Engineer: This site asks for two things at once. The target, the TfoX N-terminal domain-containing protein from Actinomycetes, shows a greasy patch rich in methionine and phenylalanine, with arginines and lysines around it. A binder has to cover the grease and also answer the positive charge. Ours is a nanobody, and both chains are numbered sequentially as shown.

Target sequence: MAYDEQLAARVRELVPPGTAETRMFGGLAFMVNTHMALSLSGDGLLVRVDDPEAAAARGAEEMRMGERVMTGFMRVPAAALATDDALAGWVGPAVAEAQATPPKVRKTPKTPRRPKGSDKNG

Starting nanobody sequence: QVQLVESGGGLVQAGGSLRLSCAASGRTSNIYAMGWFRQAQGKEREFVATIDWSGGSTYYTNSVKGRFTISRDDATNTVYLQMNSLKPEDTAIYYCAAIDLDRLGEGTDEDSYDYWGQGTQVTVSS

Structure prediction before any mutation:
């Protein structure tokens, strides 16, 4: 299963209007200010955090990419996202942190390559 | 800061094989995917293959499917491109590239890659 479509719909209600979505290998990322604020994979979230100890105290978990521990992002399991208030408590700060991070400069002019909404309309 | 170093390029006759390597060093903790692009003289750089670090998913451009295989070694942060049944049209400079999780994008999109190697020449003679 790539990602939870119902969770994605709930996240869309909380992010700023027009927040870009990017497909990743089997998942969906929400891009704010050129940075990933959060992404969906399976039934949970990967969220941007500025204080990993505080996030861990709230139920977030370290995530590994192979043998490497991610920095700046943590996994929030589905059990911690059951209510809208709980979800907003993770989404809001992640968006704010991405908004506060200086945007990356685009390397070269290019036609945007987002997933078409038409691929999902079938 | 991430540095990518390619090796394994060279001259080979059509039908032959080469194996390219790319080692990542520096602040590699958030490399989400690594891949290969190539640029033939006078042409735009094009996607060849990519592999992610979370699930090991792979993508290939159509012209190399069945002939090229991308793989990774997590312990050394190294990606490999095994190139078999090489053709003269595979001649190009091959670039290793990596995606940082912070600016995640599609692995086939050149603009998604934050770090690039210097390139290694592959020349396939008839």

Analyst: The structures and outcomes we discuss are computed, not measured: they are likely, but nobody has verified them. At the start, the binder's L101 in CDR3 covers target M36, L46, M70 and F73, while its neighbor D102 pairs with target R48 and K104. Several CDR1 and CDR2 residues gather around target F25. Every edit below is in the binder.

Engineer: The first variant is I31S+D52K+D100L. I31 in CDR1 brushes target M65 and R68, D52 in CDR2 rests on F25, and D100 in CDR3 grazes K104. What happens?

Analyst: The combination is predicted to be harmful, so the parent sequence stays as it was. The model gives no reliable placement for the new side chains, so their contacts can't be read. One possible factor is charge: two acids are lost and a lysine is added near a basic target.

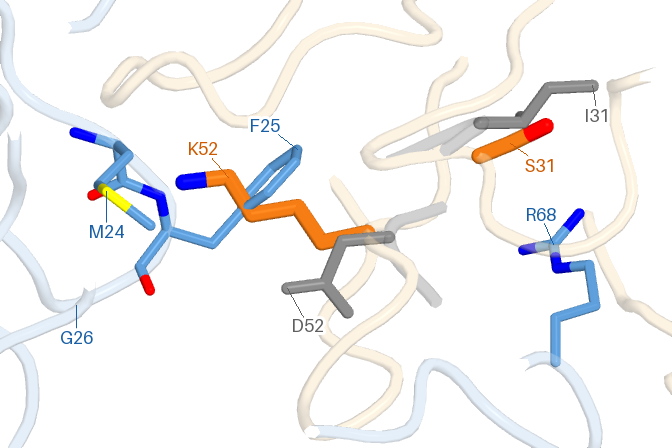
Close-up of I31S and D52K laid onto the earlier design's pose, with the old side chains gray, the new ones orange and target residues M24, F25, G26 and R68 blue. These views use one predicted model apiece and draw its polar contacts as dashes; the text follows the consensus of the predictions, so the two can differ.

Engineer: Next is G107E, in CDR3. The glycine only skims target F25. What does glutamate do there?

Analyst: It is predicted to be helpful, and E107 joins the parent sequence. The new side chain hydrogen-bonds to the backbone of F25 and also lies against that residue. Glycine has no side chain to offer, which probably explains the gain.

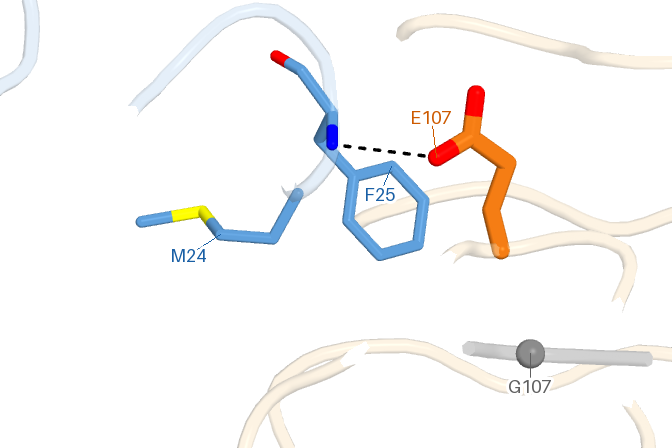
Close-up of G107E, with target residues M24 and F25.

Engineer: Now T50I in CDR2. T50 sits against target F25. Does a greasier residue suit that spot?

Analyst: This variant is a poorer predicted binder, and T50 is kept. I50 still rests on F25, but D74, in the framework, loses its contact with target G66. These contacts don't clearly explain the result.

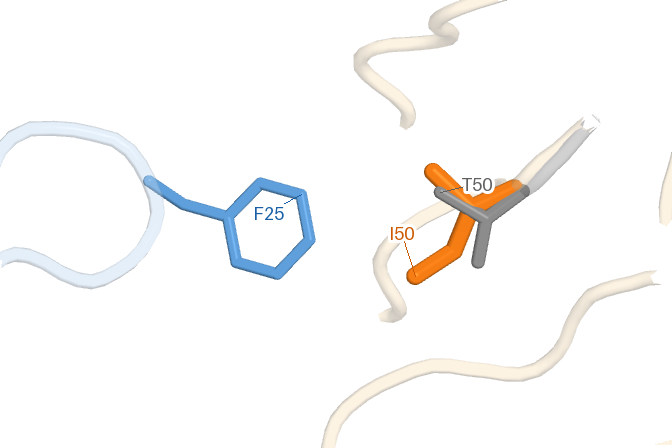
Close-up of T50I, the old binder laid onto the new pose, with target residue F25.

Engineer: I99R+L101I changes two CDR3 residues. I99 packs against target F25, and L101 covers M36, L46, M70 and F73. How does the pair fare?

Analyst: Together they are predicted to be damaging, and neither is kept. R99 has no lasting contact with the target, and I101 no longer reaches L46. D102 and L104 pick up some new contacts, but D102 loses its backbone-to-backbone hydrogen bond with M36. Lost greasy contact is a plausible cause, though the pair can't be separated.

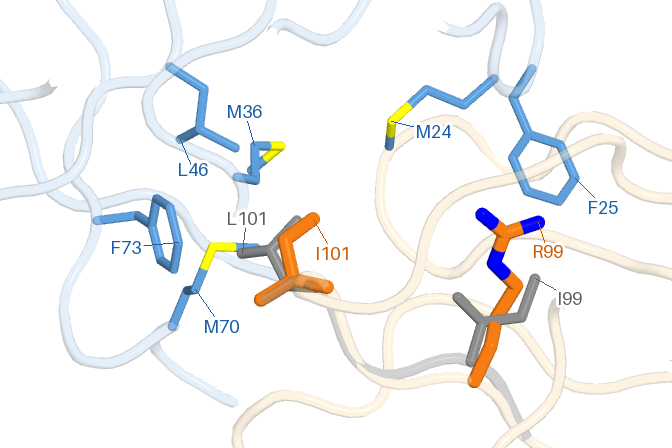
Close-up of L101I and I99R, with target residues M24, F25, M36, L46, M70 and F73.

Engineer: S29D+D100Y comes next. In CDR1, S29 hydrogen-bonds to target R68 through its backbone and to T71 through its side chain. D100 in CDR3 has no lasting contact. What is the effect?

Analyst: The pair is predicted to be strongly harmful, and the parent sequence is unchanged. Neither new residue is placed reliably, so the model can't show what became of the S29 hydrogen bonds. The cause stays open.

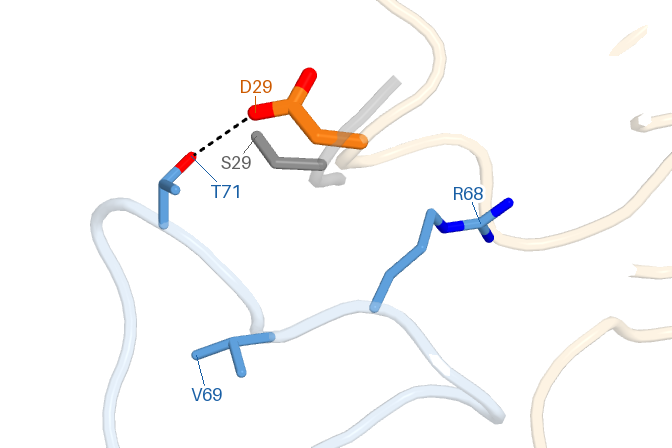
Close-up of S29D, with target residues R68, V69 and T71.

Engineer: Then D52S+R103F. D52 rests on target F25. R103, in CDR3, lies against M31 but has target R106, another positive charge, close by. What changes?

Analyst: The variant is a better predicted binder, so S52 and F103 are carried forward. S52 keeps the contact with F25, while F103 moves onto T34, H35 and K104. D102 loses its salt bridge with K104. Relief from the arginine-arginine repulsion may help, but the two edits were not tested apart.

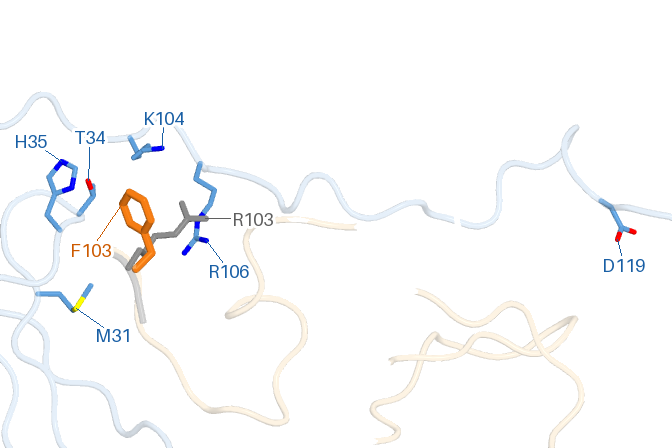
Close-up of R103F, with target residues M31, T34, H35, K104, R106 and D119.

Engineer: F103L tests that new position alone. F103 touches target T34, H35 and K104. Can leucine replace it?

Analyst: Leucine is predicted to be harmful here, and F103 stays. L103 keeps only K104, so the lost contact with T34 and H35 is the likely cost.

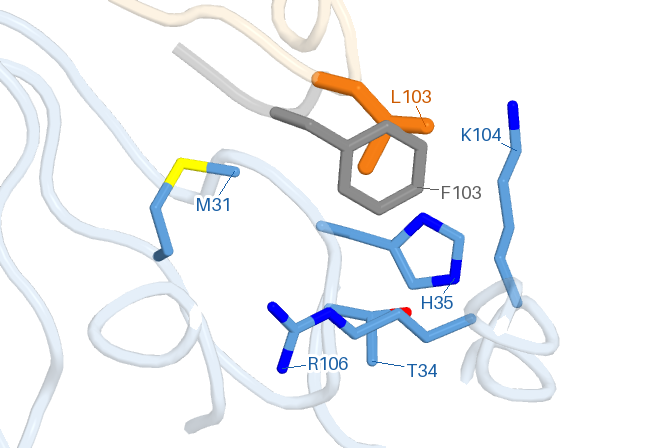
Close-up of F103L, with target residues M31, T34, H35, K104 and R106.

Engineer: Y59F+I99P+L104F spans two loops. Y59 in CDR2 packs on target F25, I99 now has no steady contact, and L104 in CDR3 covers M24 and M36. What is the result?

Analyst: The three together are predicted to be damaging, and none is kept. F59 still meets F25, P99 touches nothing steadily, and F104 actually adds A29 and M31. The binder also shifts on the target, which may matter more than the added contact.

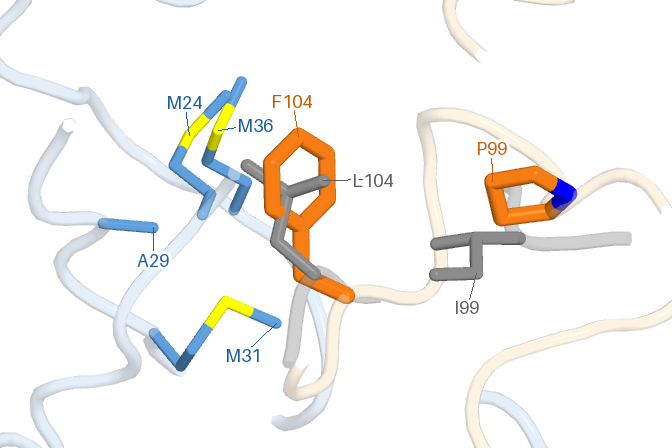
Close-up of L104F and I99P, with target residues M24, A29, M31 and M36.

Engineer: N30G is a single edit in CDR1. The side chain of N30 hydrogen-bonds to the backbone of target T71. What if it is removed?

Analyst: The loss is predicted to be severely harmful, and N30 stays. G30 only grazes R68. Glycine has no side chain with which to make that hydrogen bond, the most likely reason for the drop. F103 also loses H35, while D102 gains contact with K104.

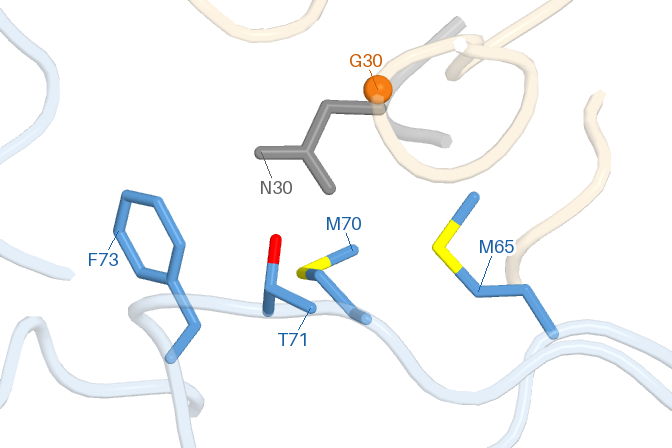
Close-up of N30G, with target residues M65, M70, T71 and F73.

Engineer: Y59L+G105L adds leucine twice. Y59 packs on target F25, and G105 in CDR3 lightly touches T22, R23 and M24. Is the extra grease useful?

Analyst: No, the pair is a poorer predicted binder, and the parent sequence holds. L59 remains on F25, and L105 makes only light contact with T22, R23 and R106. L104 gains M31 while F103 loses H35. A greasy side chain beside two arginines is a doubtful match, but the blame can't be assigned to one edit.

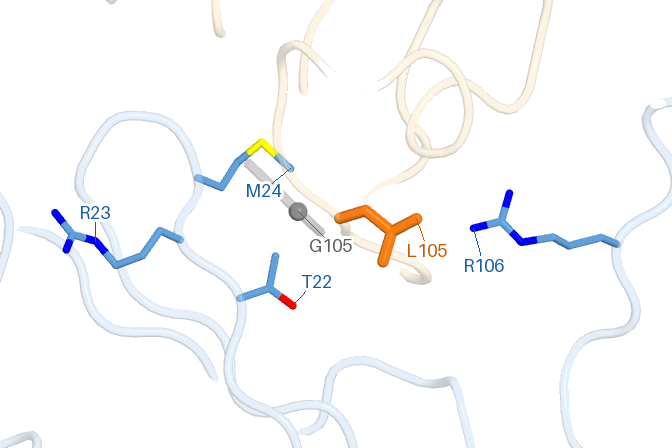
Close-up of G105L, with target residues T22, R23, M24 and R106.

Engineer: S52F returns to CDR2, where S52 rests on target F25. Would a ring on that phenylalanine be better?

Analyst: It is predicted to be harmful, so S52 remains. F52 does pack on F25, but Y32, A33 and T50 no longer do. Y32 instead hydrogen-bonds to the backbone of F25, and S57 moves in. The bulky ring probably crowds out its neighbors.

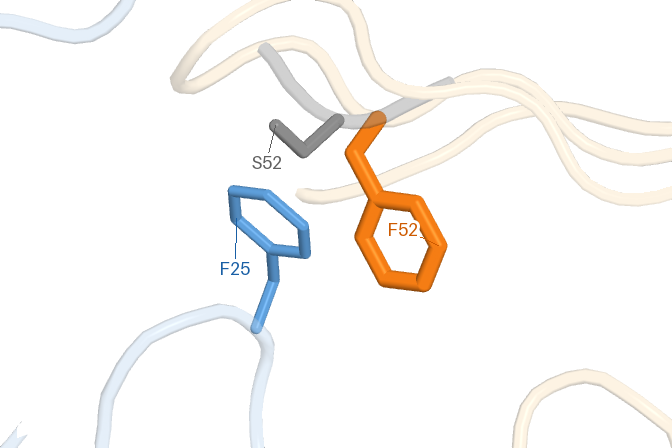
Close-up of S52F, with target residue F25.

Engineer: F103Y+L104I+E106Y changes three CDR3 residues. F103 touches target T34, H35 and K104, L104 covers M24 and M36, and E106 shares a backbone-to-backbone hydrogen bond with R23. What follows?

Analyst: This combination is predicted to be highly damaging, and all three residues revert. Y103 loses T34, while I104 gains M31. Y106 merely skims T22 and R23, without the hydrogen bond. That loss, along with an acid removed from beside an arginine, may weigh most, but the edits can't be separated.

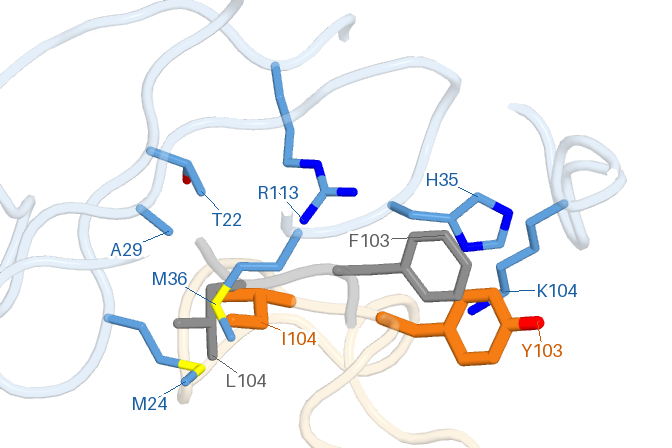
Close-up of L104I and F103Y, with target residues T22, M24, A29, H35, M36, K104 and R113.

Engineer: F103I tries a branched side chain where F103 meets target T34, H35 and K104. Does it hold?

Analyst: It is predicted to be harmful, and F103 is retained. I103 touches only K104. Y59 gains a hydrogen bond to the backbone of G26, but this apparently doesn't make up for losing T34 and H35.

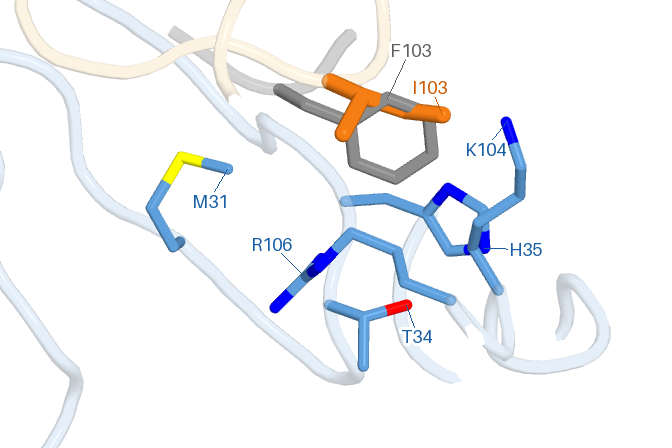
Close-up of F103I, with target residues M31, T34, H35, K104 and R106.

Engineer: F103W goes larger at the same place, against the same three target residues. Does size help?

Analyst: Tryptophan is predicted to be strongly damaging, so F103 stays again. W103 keeps K104 alone, and the whole pose shifts. Its bulk may not fit where phenylalanine does.

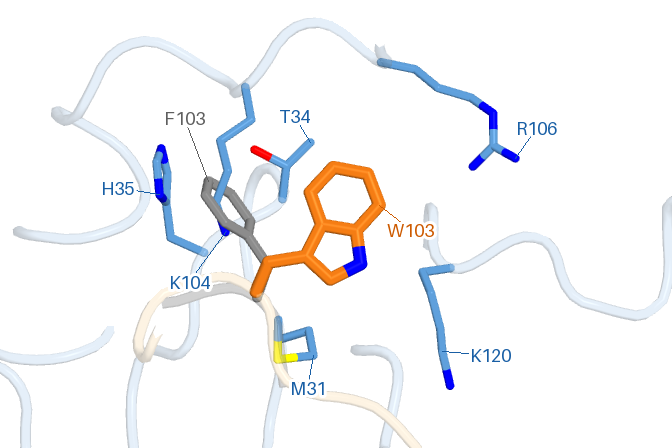
Close-up of F103W, with target residues M31, T34, H35, K104, R106 and K120.

Engineer: I99M+L104P edits CDR3 at two places. I99 has no steady contact, and L104 packs on target M24 and M36. What does the model say?

Analyst: The pair is predicted to be advantageous, and both M99 and P104 enter the parent sequence. M99 now packs on F25, P104 covers M31 as well as M24 and M36, and E106 lies against R23. The wider greasy contact is a likely reason, though each edit's share is unknown.

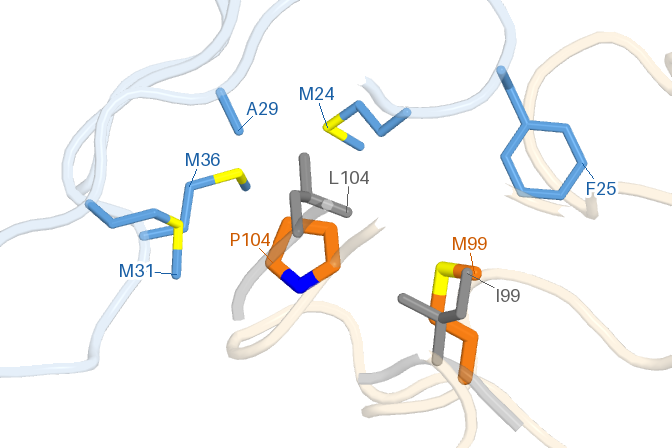
Close-up of L104P and I99M, with target residues M24, F25, A29, M31 and M36.

Engineer: Y32L+S54L+F103R touches all three loops. Y32 packs on target M24 and F25, S54 in CDR2 only brushes M63, and F103 meets T34, H35 and K104. How does it compare?

Analyst: It is a better predicted binder, so L32, L54 and R103 are carried forward. L32 keeps F25 only, L54 covers M63 and M65, and R103 rests on K104. The pose shifts, and D102 regains its salt bridge with K104 but loses a hydrogen bond to the backbone of M36. E106 no longer packs on R23. L54's new greasy contact may contribute, but no edit was tested alone.

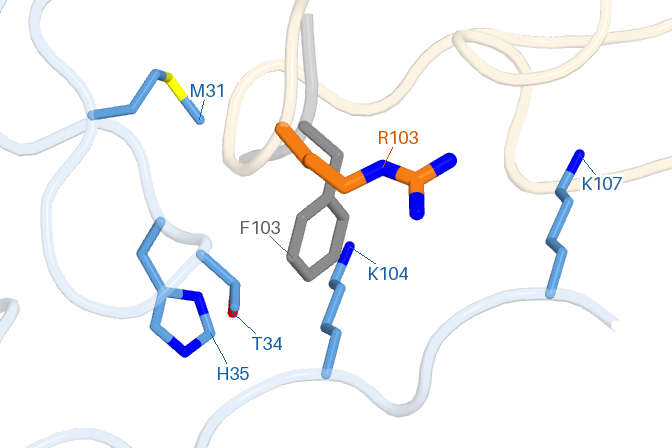
Close-up of F103R, with target residues M31, T34, H35, K104 and K107.

Engineer: T28S+L101Y is next. T28 in CDR1 hydrogen-bonds to target R68 through its backbone, and L101 covers M36, L46, M70 and F73. Can both change?

Analyst: The pair is predicted to be tolerated, with about the same result, so the parent sequence is kept. Y101 gives up M36 and L46 but packs on M65, M70 and F73 and hydrogen-bonds to the backbone of T71. S28 only grazes R68, N30 loses its bond to T71, and L32 leaves F25. D100 gains a salt bridge with K104. Gains and losses may roughly cancel.

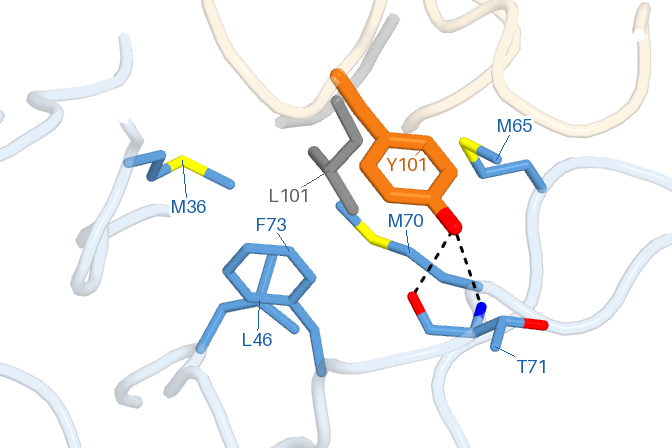
Close-up of L101Y, with target residues M36, L46, M65, M70, T71 and F73.

Engineer: Which sequence is the overall best, and how does it differ from the start?

Analyst: It is the parent sequence that entered that comparison, predicted to be a far better binder than the starting design. It carries Y32L, D52S, S54L, I99M, L104P and G107E. Position 103 is arginine again, as at the start.

Final nanobody sequence: QVQLVESGGGLVQAGGSLRLSCAASGRTSNILAMGWFRQAQGKEREFVATISWLGGSTYYTNSVKGRFTISRDDATNTVYLQMNSLKPEDTAIYYCAAMDLDRPGEETDEDSYDYWGQGTQVTVSS

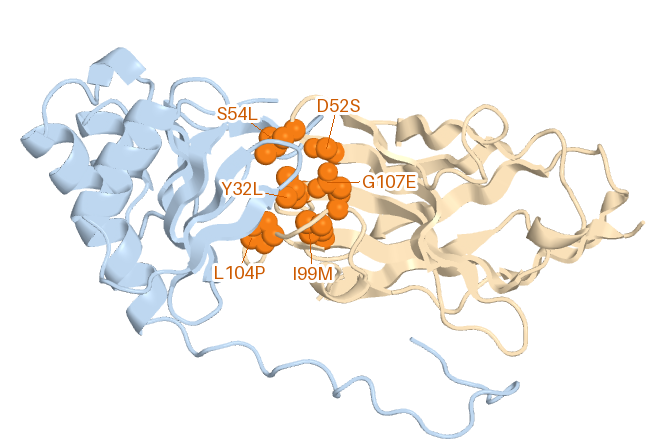
The whole final complex, with the target pale blue, the binder pale orange and the side chains that differ from the start shown as orange spheres.

Engineer: So what does this target want from a binder?

Analyst: The predictions favor greasy side chains over the methionine-rich patch: leucine at 101, with leucine at 54 and methionine at 99 as likely helpers. At 104, proline came in with a helpful pair. Tyrosine at 101 looks tolerable, at least alongside T28S.

Around target F25, they favor compact residues at 50 and 52: threonine beats isoleucine at 50, and serine beats phenylalanine at 52. Glutamate at 107 is the clearest gain, since it was tested alone.

Polar contacts matter too. N30 should stay, because replacing it with glycine is strongly harmful. D102, never edited, meets H35, R48 and K104, and D111 offers another acid to the basic rim. Keeping E106 also looks prudent, though it changed only in a group.

Engineer: And what should a designer avoid?

Analyst: Avoid judging an edit by contact alone: I50 and F52 both touch F25 and still score as poorer predicted binders. Position 103 depends on its surroundings. Phenylalanine beats leucine, isoleucine and tryptophan there in one parent sequence, yet arginine returns as part of a helpful trio. Where edits came together, test them singly before trusting any one of them.